Reading the interface of a minibinder against a MarR-type protein

Our target is a MarR-type helix-turn-helix domain protein from Cytophagales. The site is a mostly helical surface, rich in arginine and lysine, with some acidic side chains and a loop bearing small and hydrophobic residues.

The target sequence: MLRNVIFYSIDKAIRQYRKLAQANIDRAGIAITVDQWLVLQVIREKDDVTQMEIAEQVFKDQASVARIIRLLLNHGLLTSEALPGDGRRSRLRVTAAGEKTLAAVEPIVLNNRQIALKGISEDDLTLLRHVLDRISANCSTLSSH

The starting binder, 84 residues long: PPAWVRAFRDVLLRLRAGERVSRARLESALALVRREAPDTDAGKLAAGTLRRFIANIPPGEDSISIDDISNGPDYVPFLLKEKQ

A model of the two together, with the target as the first chain:
Amino acid sequence: MLRNVIFYSIDKAIRQYRKLAQANIDRAGIAITVDQWLVLQVIREKDDVTQMEIAEQVFKDQASVARIIRLLLNHGLLTSEALPGDGRRSRLRVTAAGEKTLAAVEPIVLNNRQIALKGISEDDLTLLRHVLDRISANCSTLSSH
Amino acid sequence: PPAWVRAFRDVLLRLRAGERVSRARLESALALVRREAPDTDAGKLAAGTLRRFIANIPPGEDSISIDDISNGPDYVPFLLKEKQ
């Protein structure tokens, strides 16, 4: 029944992976969520990213991202400053504490991927990526109007 | 079950039931885990989880709810299942 529906299988796989990832971050004593880690990564990789751009990259609504950013600011992992010459825009920066946190989580994330992909060939992963990209494209055509 | 296990399970069950859990209760559970099971895999997981819950208490508040720790897929119920 549900186990024969491909979208149920996709949903189950990503939920199990995210549980594994969070559990191993917790075991290491690092007090961030997977989503907080993703938000920090996006901000570190792009100097002048907006909250809307962050939301798009992490697949969350802007209210959820704003809440994540507020927590990260409160914990000193992010800082916010007005852009020179544009007082209406702010720039988010990963702090030294945030960089230290990202460095601590990185080997955990890499190990989690190795665990989750054990026994899956590169050919299978390549095919899977193409299939998932095709599904996403099909859904975007309908949802974008 | 040991006291630290009961304290950790109590936090998780209250959150699953939709209750807010106070900072004081989270800190009490964390202290118990650190005292009774500091070097075990289960104790490390429980302590880390409780630290994350405390870290996710909204600024200016003194308690956490399941919505405060579920910014994506909900992890809390599966922790209980996997640890039994």

Every structure and binding effect here is computed, not measured. Each step makes one substitution in the running best, which at first is the starting binder.

Q: Before we put Tyr75Ile on the order sheet, is it predicted to hurt binding?

A: No, it is essentially neutral in the prediction, and the running best stays. Tyr75, in the binder's fourth helix, lies against target Lys19. Isoleucine keeps that contact and adds target Gln22, while binder Ser70 settles against target Thr33 and Asp35. In this pose, a branched hydrocarbon seems to serve about as well as the ring.

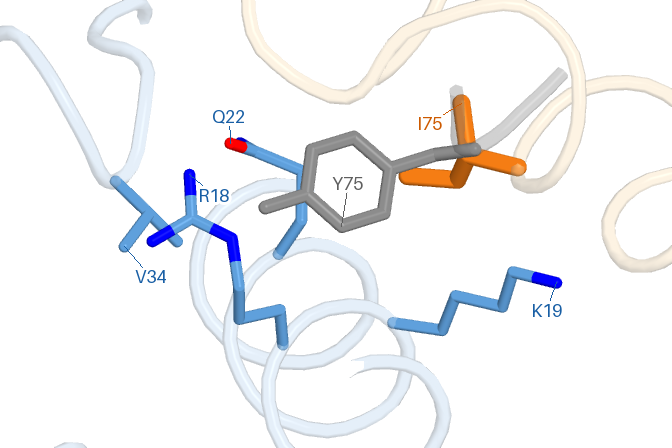
Tyr75Ile near target Arg18, Lys19 and Gln22, with the old side chain gray, the new one orange and target residues blue. In every panel, a dashed line is a polar contact in that particular model; the text follows the consensus of the predictions, so the two can differ.

Q: Will Leu45Met let the modelled binder engage the target more strongly?

A: No, less strongly, by the prediction. Leu45, in the third helix, rests on target Ala23 and Arg27. Methionine reaches both, but the pose shifts. Perhaps the more flexible chain seats the helix less well.

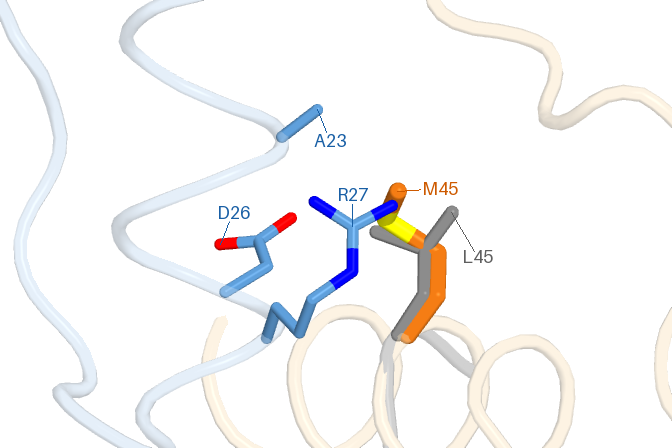
Leu45Met beside target Ala23, Asp26 and Arg27.

Q: What happens to predicted affinity when Pro59Asp is introduced?

A: Predicted affinity falls. This loop proline presses against target Leu71 and Asn74, whereas aspartate only grazes Asn74. A carboxylate is probably a poor replacement for a rigid, nonpolar ring next to a leucine.

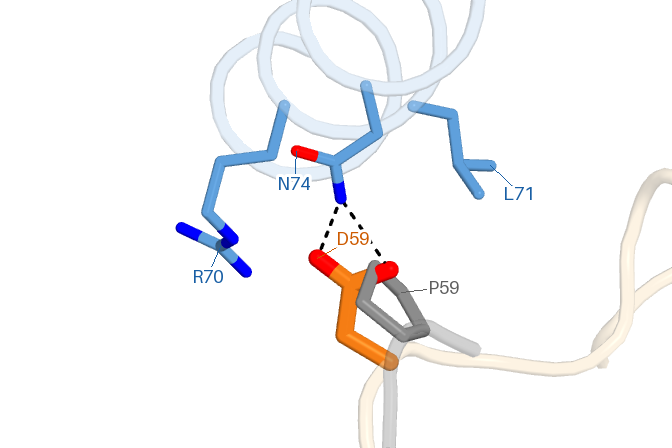
Pro59Asp with target Arg70, Leu71 and Asn74.

Q: If the binder carried Pro58Glu, would its computed binding get stronger?

A: Yes, it is predicted to get much stronger, and this becomes the running best. Pro58, in the same loop, hardly reaches target Arg67, Arg70 and Leu71. Glutamate lies along Arg67 and forms salt bridges with both arginines, so complementary charge is the likely source of the gain.

Elsewhere, binder Ser70 packs against target Thr33 and hydrogen-bonds to Asp35. Binder Lys44 meets target Arg27, while binder Asp41 loses its salt bridge to that arginine.

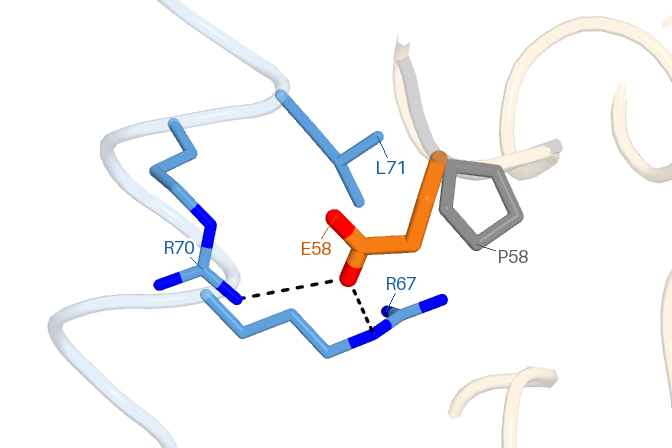
Pro58Glu with target Arg67, Arg70 and Leu71.

Q: Is Asp68Asn expected to hurt binding?

A: Yes, predicted binding suffers badly. Binder Asp68, in a loop, holds target Arg67 through a salt bridge and a backbone hydrogen bond. Asparagine keeps neither, and the pose shifts. The side chains are nearly the same size, which points to the lost negative charge.

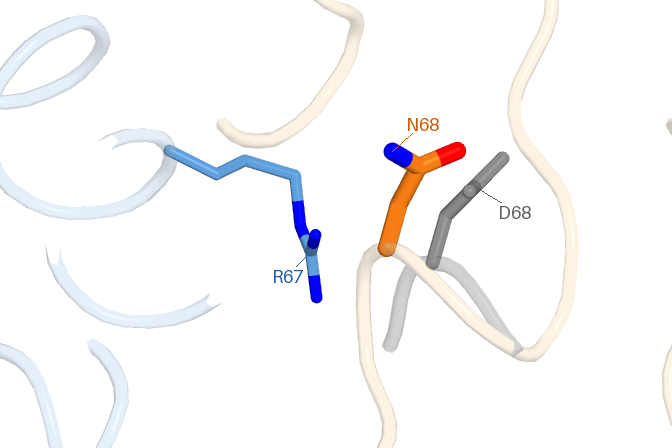
Asp68Asn beside target Arg67.

Q: Will Ala55Ile give stronger engagement in the model?

A: No, the modelled engagement is far weaker. The backbone of Ala55, in the third helix, hydrogen-bonds to target His75. Isoleucine retains this and adds packing against target Ala31 and His75, but binder Tyr75 loses a hydrogen bond to the backbone of target Ala23. The added bulk may disturb the fit farther away.

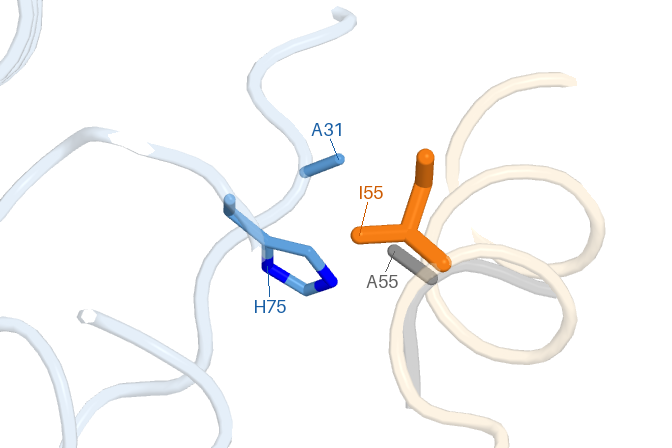
Ala55Ile with target Ala31 and His75.

Q: What does Glu82Trp do to computed affinity?

A: Computed affinity drops sharply. Glu82, late in the fourth helix, only brushes target Arg27, and tryptophan finds no lasting partner. Binder Arg52 comes away from target Ala31 and Ile32, and binder Ser70 from Thr33. The local contacts do not explain so large an effect.

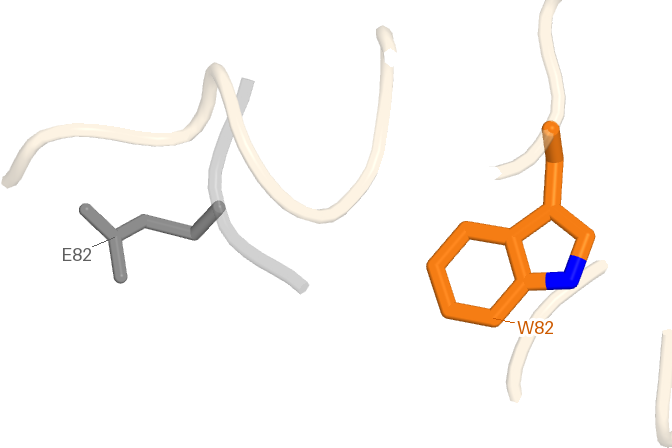
Glu82Trp, with the old binder overlaid on the new pose and no target residue near enough to draw.

Q: With Ser70Gln, would predicted binding get stronger?

A: No, it is predicted to weaken greatly instead. In its loop, binder Ser70 tucks against target Thr33 and hydrogen-bonds to Asp35. Glutamine holds no steady contact, and binder Arg52 loses packing with target Asp26 and Ala31. Although glutamine can also donate hydrogen bonds, it is probably too long for this spot.

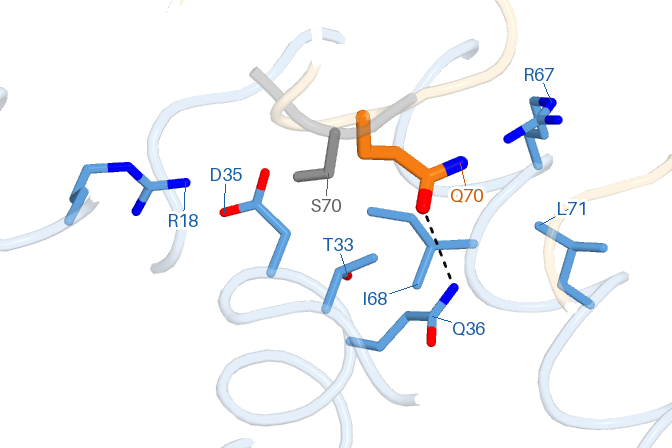
Ser70Gln among target residues including Thr33, Asp35 and Gln36.

Q: Before ordering Leu45Lys, should we expect it to hurt binding?

A: Yes, predicted binding suffers heavily. Lysine still meets target Ala23, but where leucine lay against target Arg27 it brings one positive charge close to another. Binder Lys44 also leaves Arg27. Repulsion plausibly adds to the cost of replacing leucine, already seen with methionine.

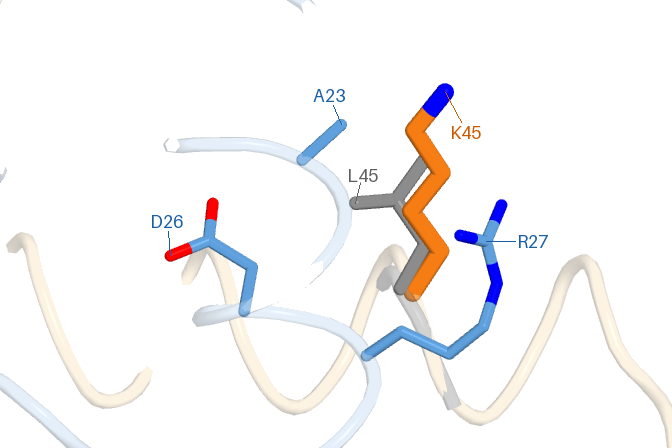
Leu45Lys beside target Ala23, Asp26 and Arg27.

Q: Is Glu82Val predicted to let the binder engage more strongly?

A: No, much less strongly, says the model. Valine gives up glutamate's faint touch on target Arg27, the pose moves, and packing is lost at target Lys19, Ala31 and Thr33. Since tryptophan also fares poorly, the acid may offer long-range attraction or support the helix, though the contacts cannot settle this.

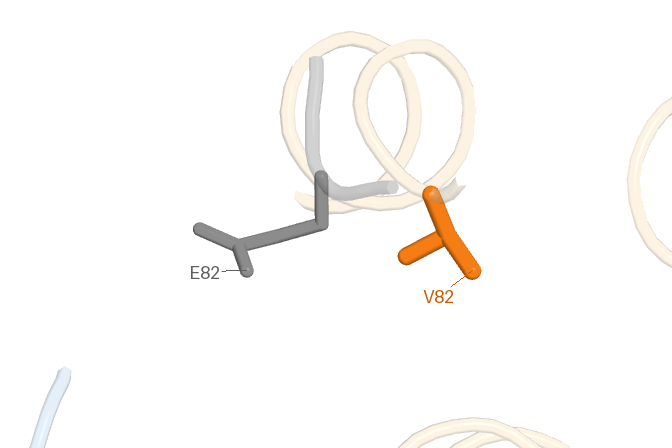
Glu82Val, with the old binder overlaid on the new pose and no target residue within drawing range.

Q: What happens to modelled affinity with Tyr75Asp?

A: Modelled affinity falls. In the running best, binder Tyr75 does more than it did at the start: it spans target Lys19, Gln22 and Ala23 and hydrogen-bonds to Asp26 and the Ala23 backbone. Aspartate merely skims Lys19. Opposite charge apparently cannot replace the ring's reach.

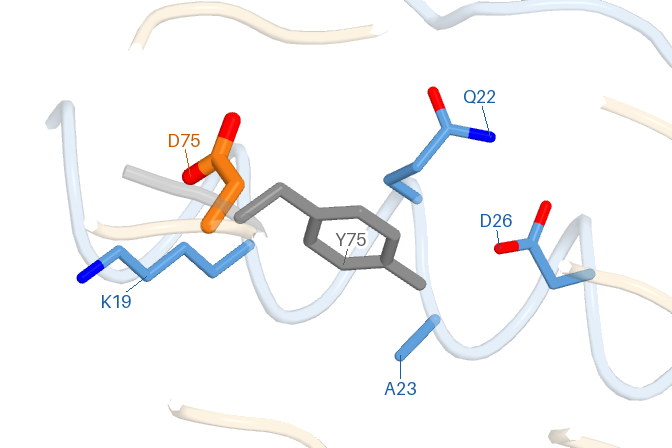
Tyr75Asp with target Lys19, Gln22, Ala23 and Asp26.

Q: If the binder carried Tyr75Leu, would computed binding strengthen?

A: No, computed binding would be much weaker. Leucine keeps none of tyrosine's packing or hydrogen bonds, and binder Phe78 lets go of target Ala23. Recall that isoleucine was tested in the starting binder, where tyrosine did less. What a position tolerates seems to depend on the pose around it.

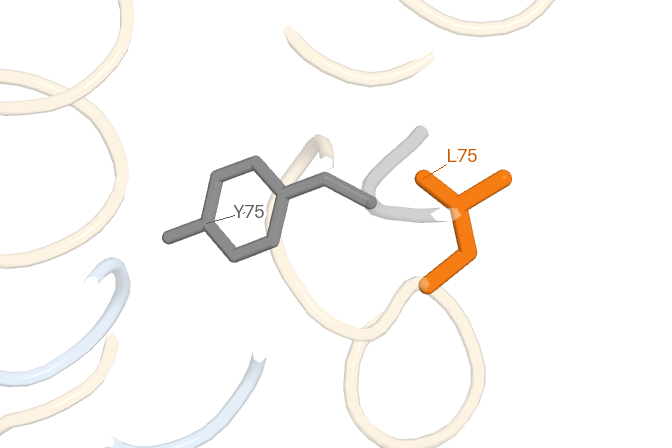
Tyr75Leu, with the old binder overlaid on the new pose and no target residue close enough to show.

Q: Does Gly48Asp hurt binding in the prediction?

A: Yes, predicted binding suffers severely. Gly48, in the third helix, sits just at the edge of target Asp26 and Gly29. With aspartate, no reliable pose emerges, so its contacts are uncertain. Crowding and repulsion from Asp26 are both plausible causes.

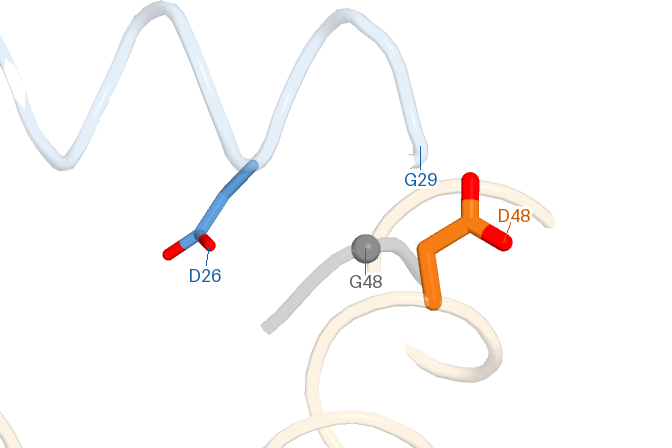
Gly48Asp near target Asp26 and Gly29.

Q: Will Asn71Gln strengthen the modelled engagement?

A: No, the modelled engagement weakens a great deal. Binder Asn71, in a loop, lightly touches target Arg18, and glutamine only brushes Arg18 and Asp35. Meanwhile binder Ser70 leaves target Thr33, and binder Tyr75 leaves Ala23. The longer chain may unsettle its neighbours while gaining little itself.

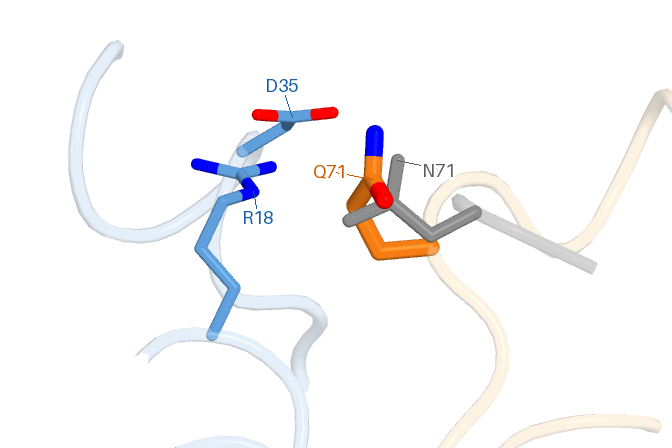
Asn71Gln with target Arg18 and Asp35.

Q: How does predicted affinity respond to Pro59Arg?

A: Predicted affinity goes down. Arginine preserves proline's packing on target Asn74 and adds a hydrogen bond to it. However, binder Asp74 loses its salt bridge to target Arg15, and packing at target Lys19 and Thr33 disappears. With both an acid and a base doing worse here, proline's hold on the loop's shape may be what matters.

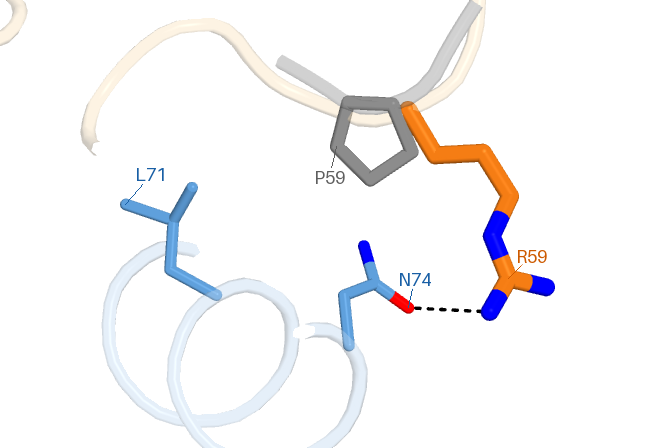
Pro59Arg beside target Leu71 and Asn74.

Q: Would Tyr75Ala make computed binding stronger?

A: No, computed binding would weaken instead. A methyl group keeps none of tyrosine's contacts from target Lys19 to Asp26, and binder Ser70 releases target Thr33 and Asp35. This supports a role for the whole tyrosine side chain, though it leaves unexplained why leucine costs more than alanine.

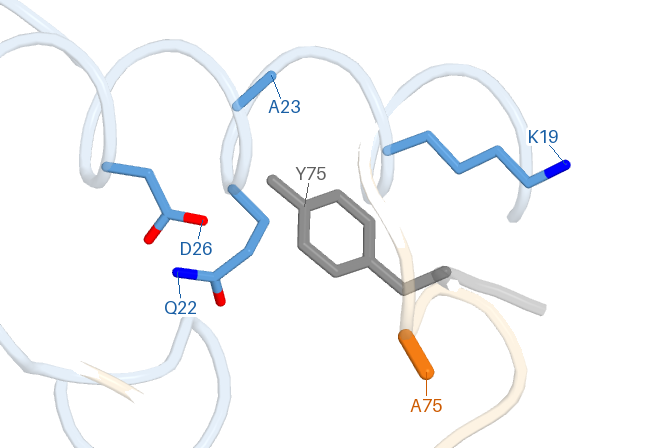
Tyr75Ala with target Lys19, Gln22, Ala23 and Asp26.

Q: Before Asn71Asp goes on the order sheet, is it expected to hurt binding?

A: Yes, predicted binding suffers. Aspartate turns asparagine's light touch on target Arg18 into a salt bridge. But binder Asp74 loses its own bridge to target Arg15, and binder Tyr75 and Phe78 come off target Lys19. The new pairing seems not to repay what the fourth helix gives up.

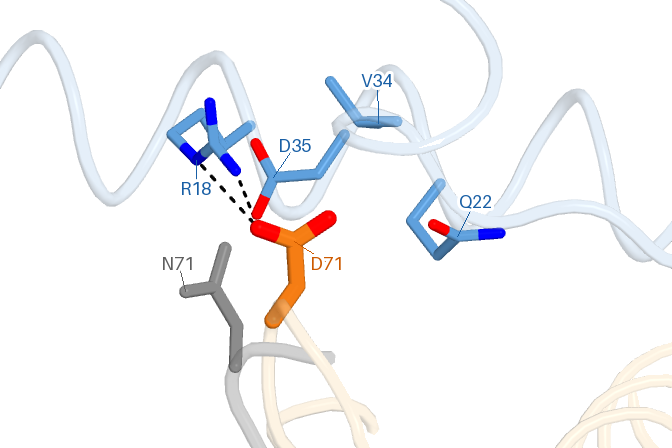
Asn71Asp near target Arg18, Gln22 and Asp35.

Q: Will Ala55Lys let the modelled binder engage more strongly?

A: No, far less strongly in the prediction. Like isoleucine, lysine keeps alanine's backbone hydrogen bond to target His75 and adds packing with target Ala31 and His75. The pose shifts, binder Tyr75 loses target Ala23, and binder Ser70 loses its hydrogen bond to target Asp35. Such different side chains giving similar results suggests that size is the problem.

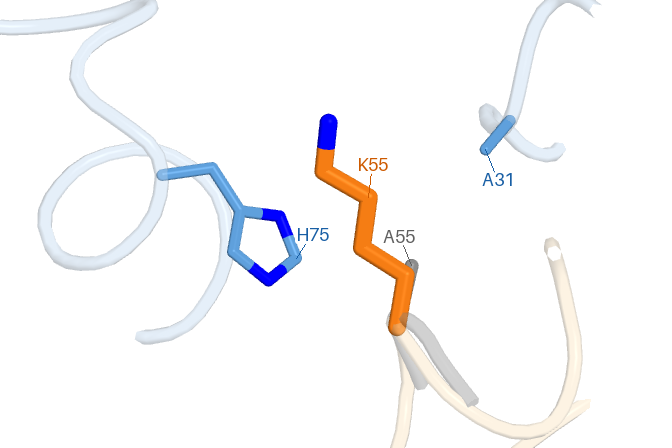
Ala55Lys with target Ala31 and His75.

Q: What happens to predicted affinity when Arg52Leu is introduced?

A: Predicted affinity rises, and this becomes the running best. Arg52, in the third helix, lies across target Gln22, Asp26, Ala31, Ile32 and Thr33, with a salt bridge to Asp26. Leucine gives up the bridge but keeps all those packing partners. Binder Tyr75 now also packs against target Asp26, Ser70 against Asp35 and Asp74 against Lys19, although binder Phe78 leaves Ala23. This partly nonpolar patch probably suits a compact hydrocarbon better than a long, charged chain.

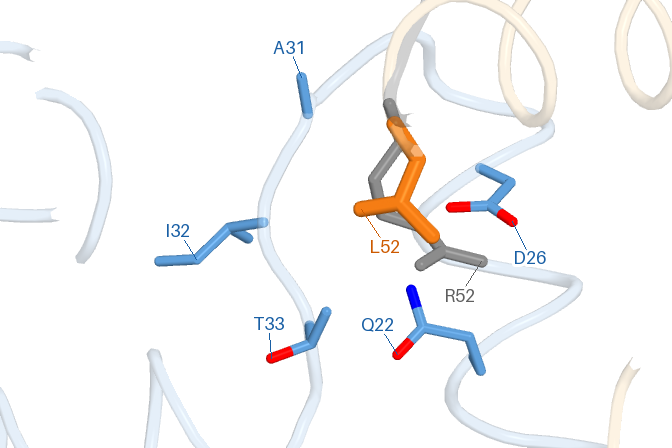
Arg52Leu among target Gln22, Asp26, Ala31, Ile32 and Thr33.

The best design overall carries Pro58Glu and Arg52Leu. It is predicted to bind far better than the starting binder, and its interface is modelled with confidence.

Its sequence: PPAWVRAFRDVLLRLRAGERVSRARLESALALVRREAPDTDAGKLAAGTLRLFIANIEPGEDSISIDDISNGPDYVPFLLKEKQ

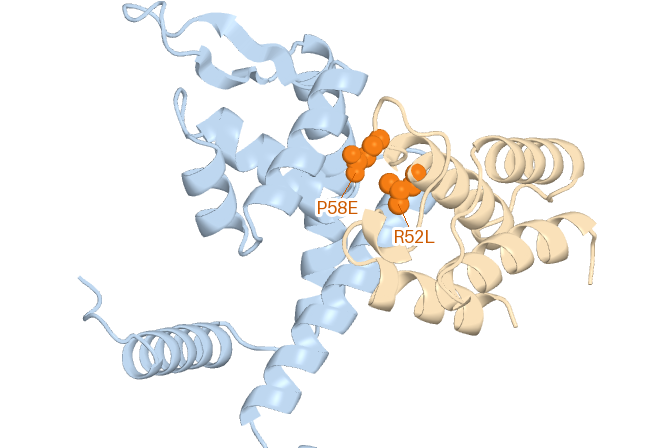
The whole final complex, with the target pale blue, the binder pale orange and the side chains that differ from the start as orange spheres.

So what does this target want from a binder? The predictions favor acids facing its Arg67 and Arg70, above all binder Glu58. Binder Asp68 is also worth keeping, although it is not among the final model's contacts. They favor leucine at binder position 52, over the target's Ala31 and Ile32, and at 45, against Ala23. At binder position 75 they favor tyrosine, which combines broad packing with hydrogen bonds, and at 70 a short serine to reach target Asp35. Binder Thr49, Arg51, Asn56 and Asp74 supply further polar contacts, but none was varied.

The predictions also favor keeping binder Gly48 and Ala55 small and leaving Pro59, Asn71 and Glu82 in place. They argue against lysine at position 45, next to target Arg27, and against added bulk or a new local bond that comes at the expense of contacts elsewhere on the interface.